# Designing a minibinder against a YlbF family regulator

The surface that this binder covers on its target, a YlbF family regulator, is built from helices. One helix offers phenylalanine, alanine, valine and leucine side chains among several glutamines, and neighbouring helices add aromatic and charged groups. The binder is a helical protein of 64 residues.

Target sequence: MNVYDEAHALARALKESPEYTTYLALKEKVSENDDLSASINDFQAKQFQLQAQQVLGGEMGSDMMEQIQNLYQILLKDPLAAQYLQAEFAFTRLVSDVYGILGEVIRLGPQE

Starting binder sequence: SEAARERYLILMKAFLAELREEAEKEGEEDIFEVLKDPEIQEGLETFRIESGGYFIEMFYELNQ

At the start, the binder's first two helices lie against the target stretch from Ala45 to Leu56. Its third helix reaches target Tyr23, Lys27, Gln44 and Glu88, and its fourth touches target Phe43, Gln47, Ile68, Tyr72 and Phe89, among others.

Structures and outcomes alike are computed, with a prediction model's score standing in for laboratory tests of binding. Each design is made from the best so far, called the template, and compared with it. Target residues are labelled as such, and all others belong to the binder.

## 1. Leu62→Tyr

Leu62→Tyr is predicted to be neutral. In the fourth helix, Leu62 only grazes target Met65 and Gln69, whereas the larger tyrosine rests against target Met60 and Met65. Aromatic rings pair well with methionine, but the added contact brings no evident gain, and the template keeps leucine.

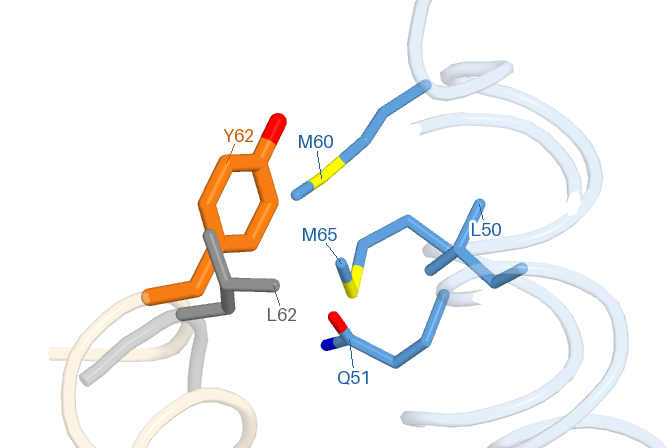
Leu62→Tyr near target Met60 and Met65, with the old side chain in gray, the new one in orange and target residues in blue. The close-ups each come from a single predicted structure, whose polar contacts are dashed; the text counts only contacts that most of the models share.

## 2. Phe47→Trp

Phe47→Trp is inferior by the score and is dropped. Both rings pack against target Phe48 from the third helix, and Leu44 even gains contact with target Ala45. The contacts do not explain the decline, though the bulkier indole may fit less comfortably here.

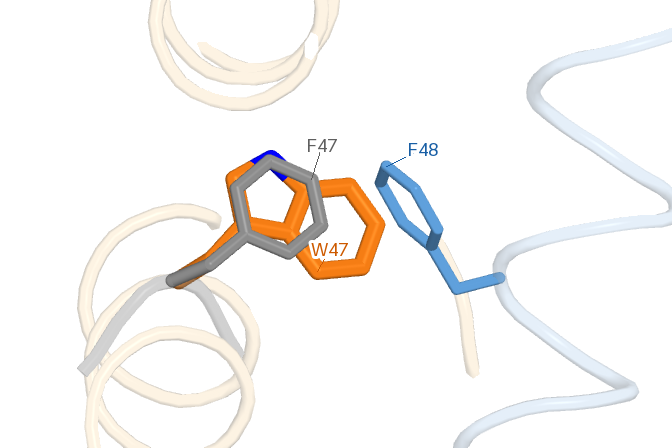
Phe47→Trp beside target Phe48.

## 3. Phe32→Asn + Arg48→Ser

Phe32→Asn + Arg48→Ser is predicted to be severely damaging. Phe32, in the second helix, covers target Phe48, Gln49 and Ala52, while asparagine retains only Gln49, adding a hydrogen bond to it. Arg48, in the third helix, packs against target Gln44, hydrogen-bonds to target Gln47 and forms a salt bridge with target Glu88. Serine is too short to replace these interactions. Gln41 also loses its hydrogen bond to target Asn41. Either mutation could account for the result, and neither is kept.

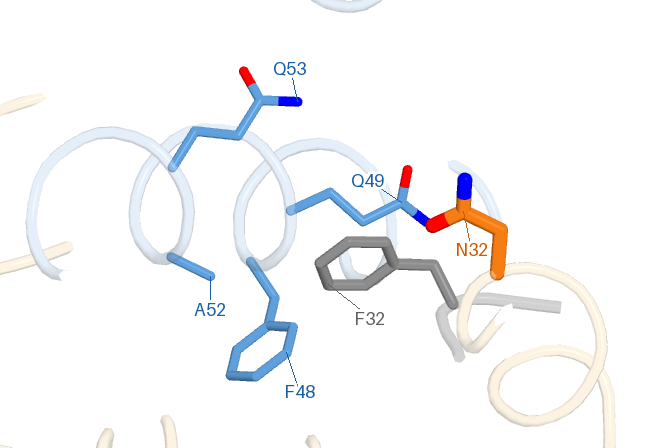
Phe32→Asn with target Phe48, Gln49, Ala52 and Gln53.

## 4. Ser1→Gln + Leu19→Pro + Phe47→Met

By the score, Ser1→Gln + Leu19→Pro + Phe47→Met is far inferior, so the template stands. Ser1 has no stable contact, but Leu19 and Phe47 both lean on target Phe48. The mutant cannot be placed on the target with confidence, leaving no new contacts to interpret. Proline lacks a backbone NH and could disrupt the first helix, although this design does not isolate that effect.

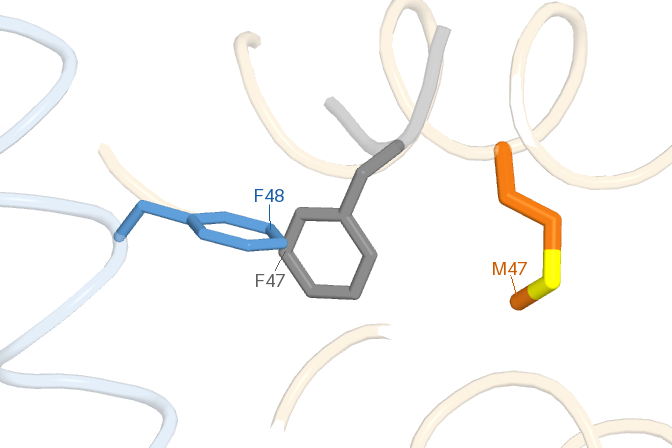
Phe47→Met and target Phe48.

## 5. Glu45→Asn + Phe55→Leu

Glu45→Asn + Phe55→Leu is predicted to be tolerated, with no real gain. Glu45 hydrogen-bonds to target Tyr23 and pairs with the charge of target Lys27, both of which asparagine merely brushes. Leu55 preserves the phenylalanine's packing against target Gln47, Phe48 and Gln51. Elsewhere, Glu57 gains a salt bridge to target Arg93 and Tyr8 loses its hydrogen bond to target Gln51. The Glu45 interactions seem dispensable here, or else are compensated. The template is unchanged.

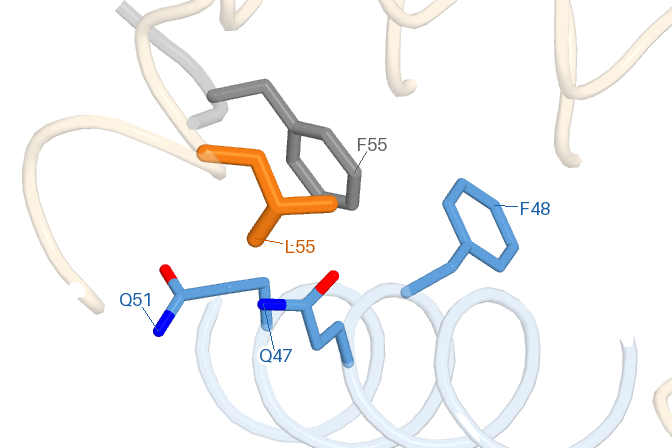
Phe55→Leu with target Gln47, Phe48 and Gln51.

## 6. Leu16→Ile

Leu16→Ile is superior by the score and becomes the template. From the first helix, leucine touches target Phe48, Ala52 and Leu56, and isoleucine keeps the latter two. New packing appears elsewhere: Lys13 against target Val55, Ile49 against target Thr92 and Glu57 against target Phe89. Isoleucine is similarly hydrophobic but branches nearer the backbone, so the benefit may come from a small adjustment in how the helices sit.

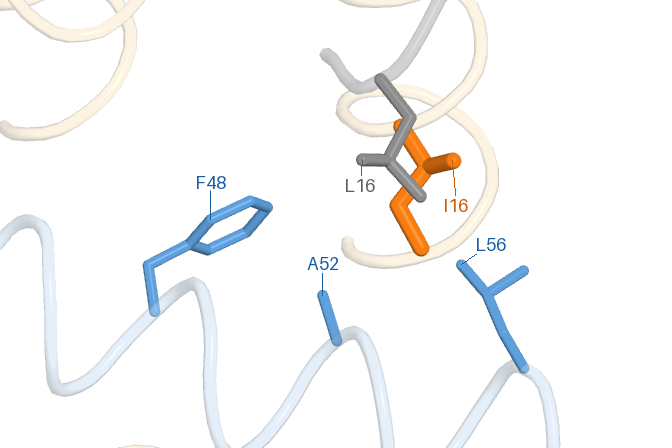
Leu16→Ile with target Phe48, Ala52 and Leu56.

## 7. Phe59→Leu + Asn63→Val

Phe59→Leu + Asn63→Val is predicted to be deleterious and is not retained. Phe59, in the fourth helix, lies against target Phe43, Gln47 and Ile68, but leucine fails to reach Phe43. Position 63 only skims target Gln69 with either side chain, and Ile49 loses target Thr92. The missing aromatic contact is a plausible cause, though valine's modest helix propensity could also contribute.

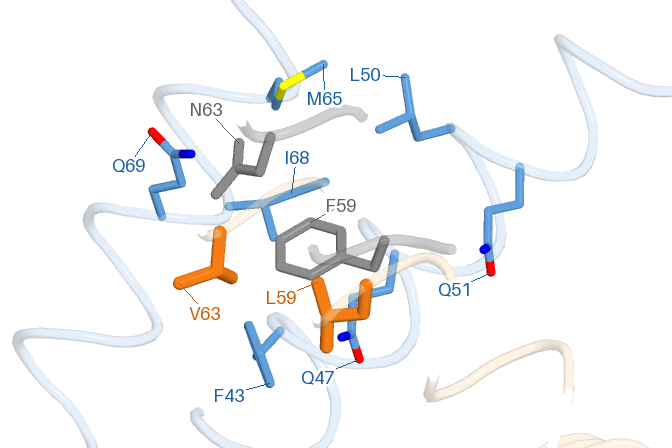
Phe59→Leu + Asn63→Val with target Phe43, Gln47, Ile68 and Gln69.

## 8. Glu33→Ala + Phe55→Tyr + Asn63→Met

Glu33→Ala + Phe55→Tyr + Asn63→Met is predicted to be beneficial, and all three mutations enter the template. Position 33 has no lasting target contact before or after. Tyr55 keeps the ring's packing and adds a hydrogen bond to the backbone of target Phe48, while its own backbone bonds to target Gln51. Met63 settles against target Met65 and Gln69, suiting its long, flexible side chain. Ile16 now reaches target Phe48, and Arg48 packs against target Glu88. The credit cannot be divided among the mutations.

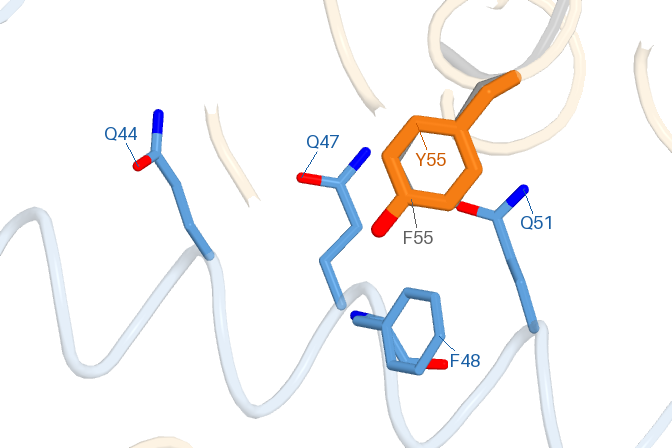
Phe55→Tyr with target Gln44, Gln47, Phe48 and Gln51.

## 9. Glu45→Ser + Arg48→Tyr + Met63→Leu

The score rates Glu45→Ser + Arg48→Tyr + Met63→Leu as far inferior, and the design is discarded. Ser45 gives up the bonds to target Tyr23 and Lys27. Tyr48 hydrogen-bonds to the target backbone at Gln44 and Phe48 but cannot supply arginine's salt bridge to target Glu88. Leu63 keeps methionine's partners. Ile16 and Tyr55 both lose their hold on target Phe48. Since design 5 tolerates losing Glu45, suspicion falls mainly on position 48.

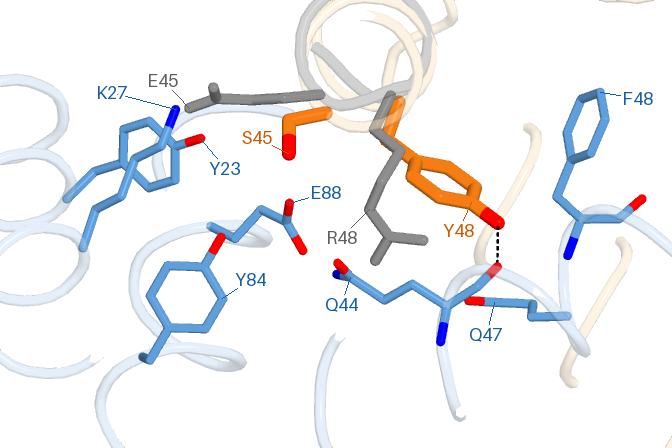
Arg48→Tyr + Glu45→Ser with target Tyr23, Lys27, Gln44, Phe48 and Glu88.

## 10. Gln41→Asp + Leu44→Met + Phe59→Met

For Gln41→Asp + Leu44→Met + Phe59→Met, the prediction is strongly deleterious. The shorter Asp41 scarcely meets target Asn41, and Met44 keeps target Phe48 but loses target Gln44. Met59 leaves target Phe43 and Ile68 and only brushes target Gln47. The whole binder shifts, and Arg48 loses its hydrogen bond to target Gln47. Several supports seem to weaken together, and the template stays as it is.

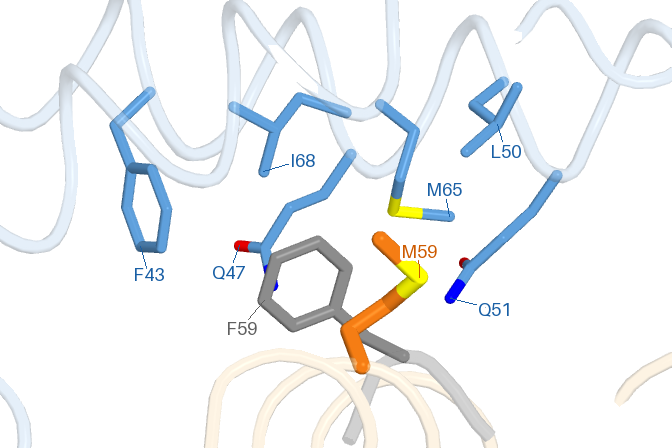
Phe59→Met with target Phe43, Gln47 and Ile68.

## 11. Arg20→Lys

Arg20→Lys is level with the template by the score and is not adopted. Arg20, in the first helix, makes only glancing contact with target Leu56, and lysine makes no consistent contact. A swap that preserves charge at the rim of an interface would be expected to matter little.

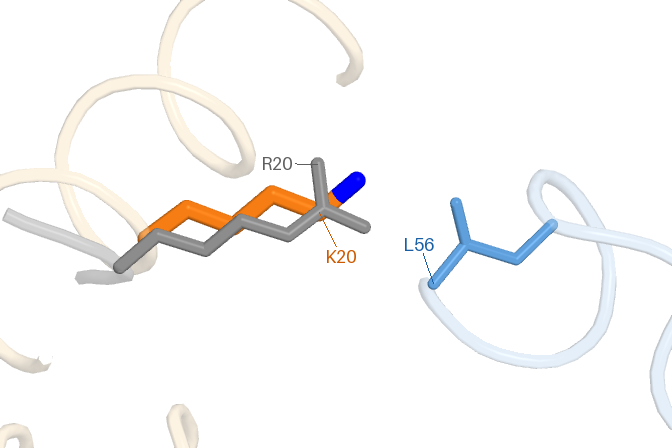
Arg20→Lys near target Leu56.

## 12. Gly53→Pro + Ile56→Gln

Gly53→Pro + Ile56→Gln is predicted to be advantageous, making this design the template. Gly53 hardly touches the target, whereas proline packs against target Phe89, Arg93 and Ser96. Proline often suits the first turn of a helix, and here it may stiffen the start of the fourth. Gln56 keeps isoleucine's contact with target Phe89 and adds a hydrogen bond to target Gln47, while Arg48 switches its hydrogen bond from that residue to target Gln44. Tyr8 bonds to target Gln51 again, though Glu57 and Tyr60 lose some packing. Either mutation, or both, may provide the gain.

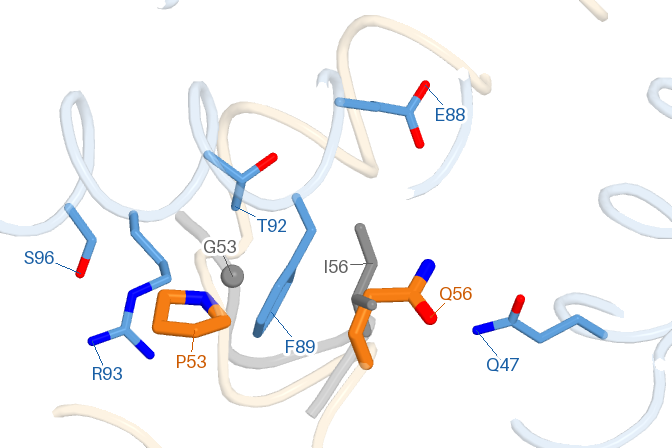
Gly53→Pro + Ile56→Gln with target Gln47, Phe89, Arg93 and Ser96.

## 13. Leu35→Val + Arg48→His + Phe59→Leu

Leu35→Val + Arg48→His + Phe59→Leu is predicted to be highly damaging and is set aside. Val35 still touches target Ala45, as leucine does. His48, shorter than arginine and mostly uncharged, packs against target Gln44 but loses the hydrogen bond there and the salt bridge to target Glu88. Leu59 holds target Phe43 and Gln47 but lets go of target Ile68 and Tyr72. As in design 7, leucine covers only part of the surface that the ring spans.

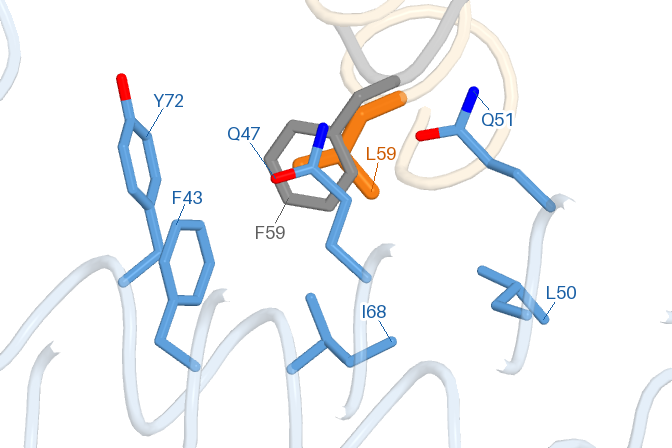
Phe59→Leu with target Phe43, Gln47, Ile68 and Tyr72.

## 14. Ile16→His + Leu44→Ile + Arg48→His

Ile16→His + Leu44→Ile + Arg48→His is much inferior by the score, and none of it carries forward. The more polar His16 retains target Leu56 but loses target Phe48 and Ala52. Position 44 trades target Phe48 for target Gln44 and Ala45, and Tyr55 also stops packing on that ring. His48 forms a hydrogen bond to target Glu88 in place of the salt bridge. Reduced burial of target Phe48 and the lost charge pair are both credible explanations.

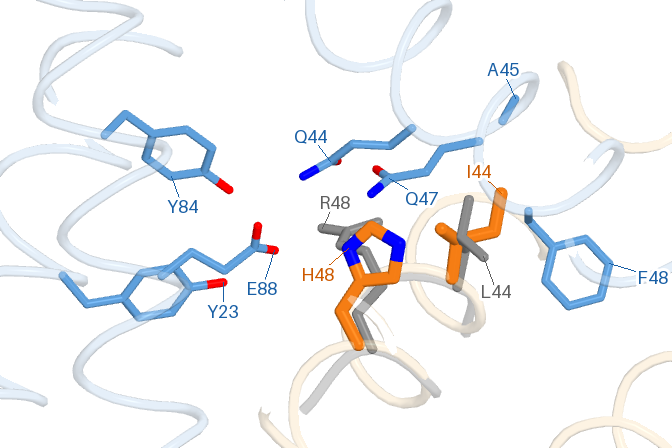
Arg48→His + Leu44→Ile with target Gln44, Ala45, Phe48 and Glu88.

## 15. Leu9→Phe + Leu62→Met

The predicted effect of Leu9→Phe + Leu62→Met is neutral, so both leucines remain. Position 9, in the first helix, packs against target Val55 with either side chain. Met62 keeps leucine's contact with target Leu50 and extends to target Gln54. As with design 1, more contact at position 62 yields no clear benefit, suggesting a permissive edge of the interface.

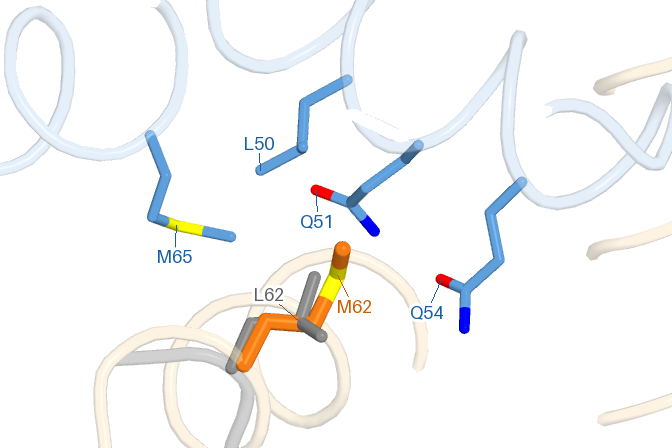
Leu62→Met with target Leu50 and Gln54.

## 16. Leu9→Ala + Phe59→Val

Leu9→Ala + Phe59→Val is predicted to be very deleterious and is rejected. Alanine is too small to reach target Val55, which Lys13 also loses. Val59 touches target Gln47 and Gln51 but abandons target Phe43, Ile68 and Tyr72. Gains elsewhere, including a hydrogen bond from Arg7 to target Ser96, apparently cannot offset trimming hydrophobic side chains at both sites.

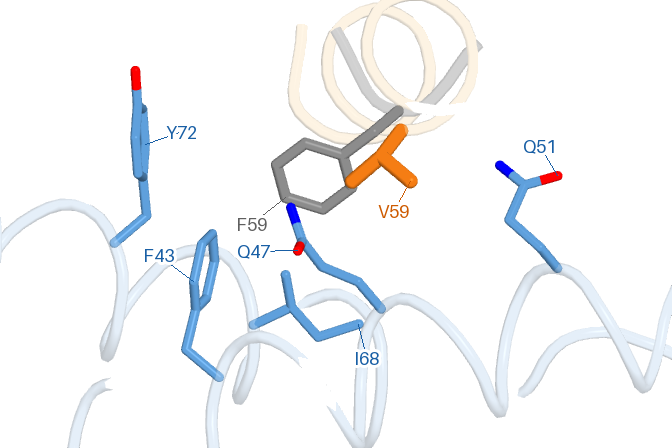
Phe59→Val with target Phe43, Gln47, Gln51, Ile68 and Tyr72.

## 17. Arg20→Leu + Tyr55→Phe

Arg20→Leu + Tyr55→Phe proves inferior by the score, leaving the template intact. Leu20 loses arginine's faint contact with target Leu56. Phe55 keeps the ring's packing and the backbone bond to target Gln51, but without a hydroxyl it cannot bond to the backbone of target Phe48. Ile16 also slips off that target residue. Together with design 8, this suggests the hydroxyl is useful, although an exposed Leu20 could carry its own cost.

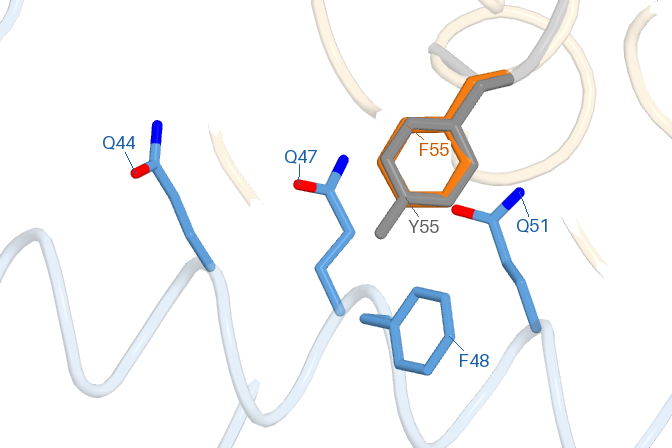
Tyr55→Phe with target Gln47, Phe48 and Gln51.

## 18. Phe47→Ser

Phe47→Ser is predicted to be severely damaging, and phenylalanine stays. Serine makes no persistent contact where the ring meets target Phe48. The effect spreads: Ile16 loses target Phe48, Tyr55 its backbone bond to target Gln51, and Phe59 its contact with target Tyr72. Since tryptophan also fares worse in design 2, this position seems to need a hydrophobic group of about phenylalanine's size and shape.

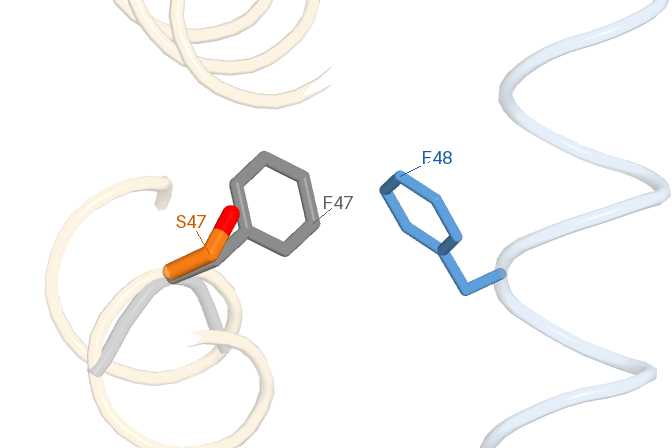
Phe47→Ser beside target Phe48.

## 19. Phe47→Leu + Ile49→Gly + Phe59→Gln

By the score, Phe47→Leu + Ile49→Gly + Phe59→Gln is greatly inferior and does not replace the template. Leu47 still meets target Phe48. Gly49 loses isoleucine's packing against target Phe91 and Val95 and may loosen the third helix. Gln59 keeps target Gln47 and hydrogen-bonds to target Gln51, but leaves target Phe43, Ile68 and Tyr72. The new polar bond probably cannot repay so much lost hydrophobic contact.

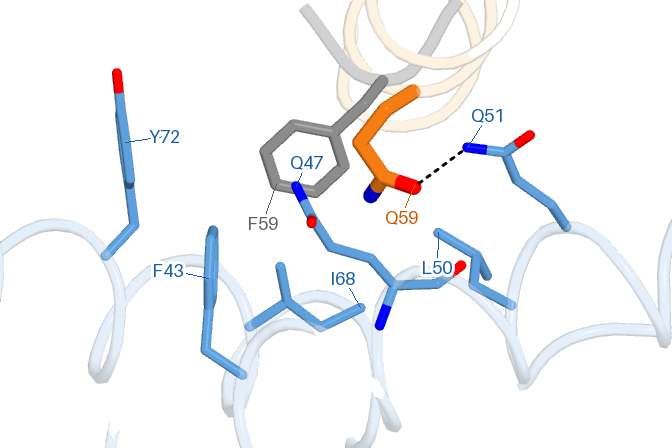
Phe59→Gln with target Phe43, Gln47, Gln51, Ile68 and Tyr72.

## The resulting binder

The best overall is design 12, which carries Leu16→Ile + Glu33→Ala + Gly53→Pro + Phe55→Tyr + Ile56→Gln + Asn63→Met. It is far superior to the starting design by the score, and its interface is predicted with confidence.

Final binder sequence: SEAARERYLILMKAFIAELREEAEKEGEEDIFAVLKDPEIQEGLETFRIESGPYYQEMFYELMQ

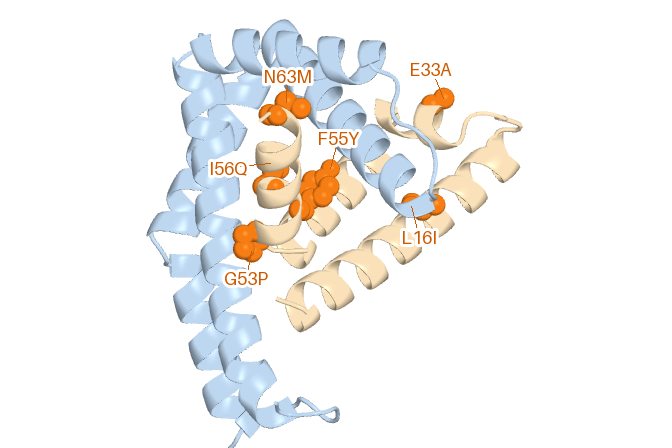
The final complex, with the target in pale blue, the binder in pale orange and side chains that differ from the start as orange spheres.

## What this target wants from a binder

The predictions favor a close hydrophobic enclosure around target Phe48, supplied by Met12, Phe15, Ile16, Leu19, Phe32, Leu44, Phe47 and Tyr55. Single mutations give the clearest evidence: isoleucine is preferred to leucine at 16, and phenylalanine to tryptophan or serine at 47.

They also favor Phe59 spanning target Phe43, Gln47, Ile68 and Tyr72, and the long, positive Arg48 paired with target Glu88. Every design replacing either is inferior, though each includes other mutations. Hydrophobic side chains at 9 and 49 cover target Val55 and target Phe91 and Val95, respectively.

The favored additions, supported only in combination, are Tyr55 and Gln56, which add hydrogen bonds while preserving packing, and Pro53 and Met63, which fill lightly touched sites. Positions 20, 45 and 62 appear to allow some variation.

The predictions argue against shrinking the main hydrophobic contacts or making them polar, removing the charge at 48, and placing proline or glycine within the body of a helix. A new hydrogen bond looks most useful when the packing around it is preserved.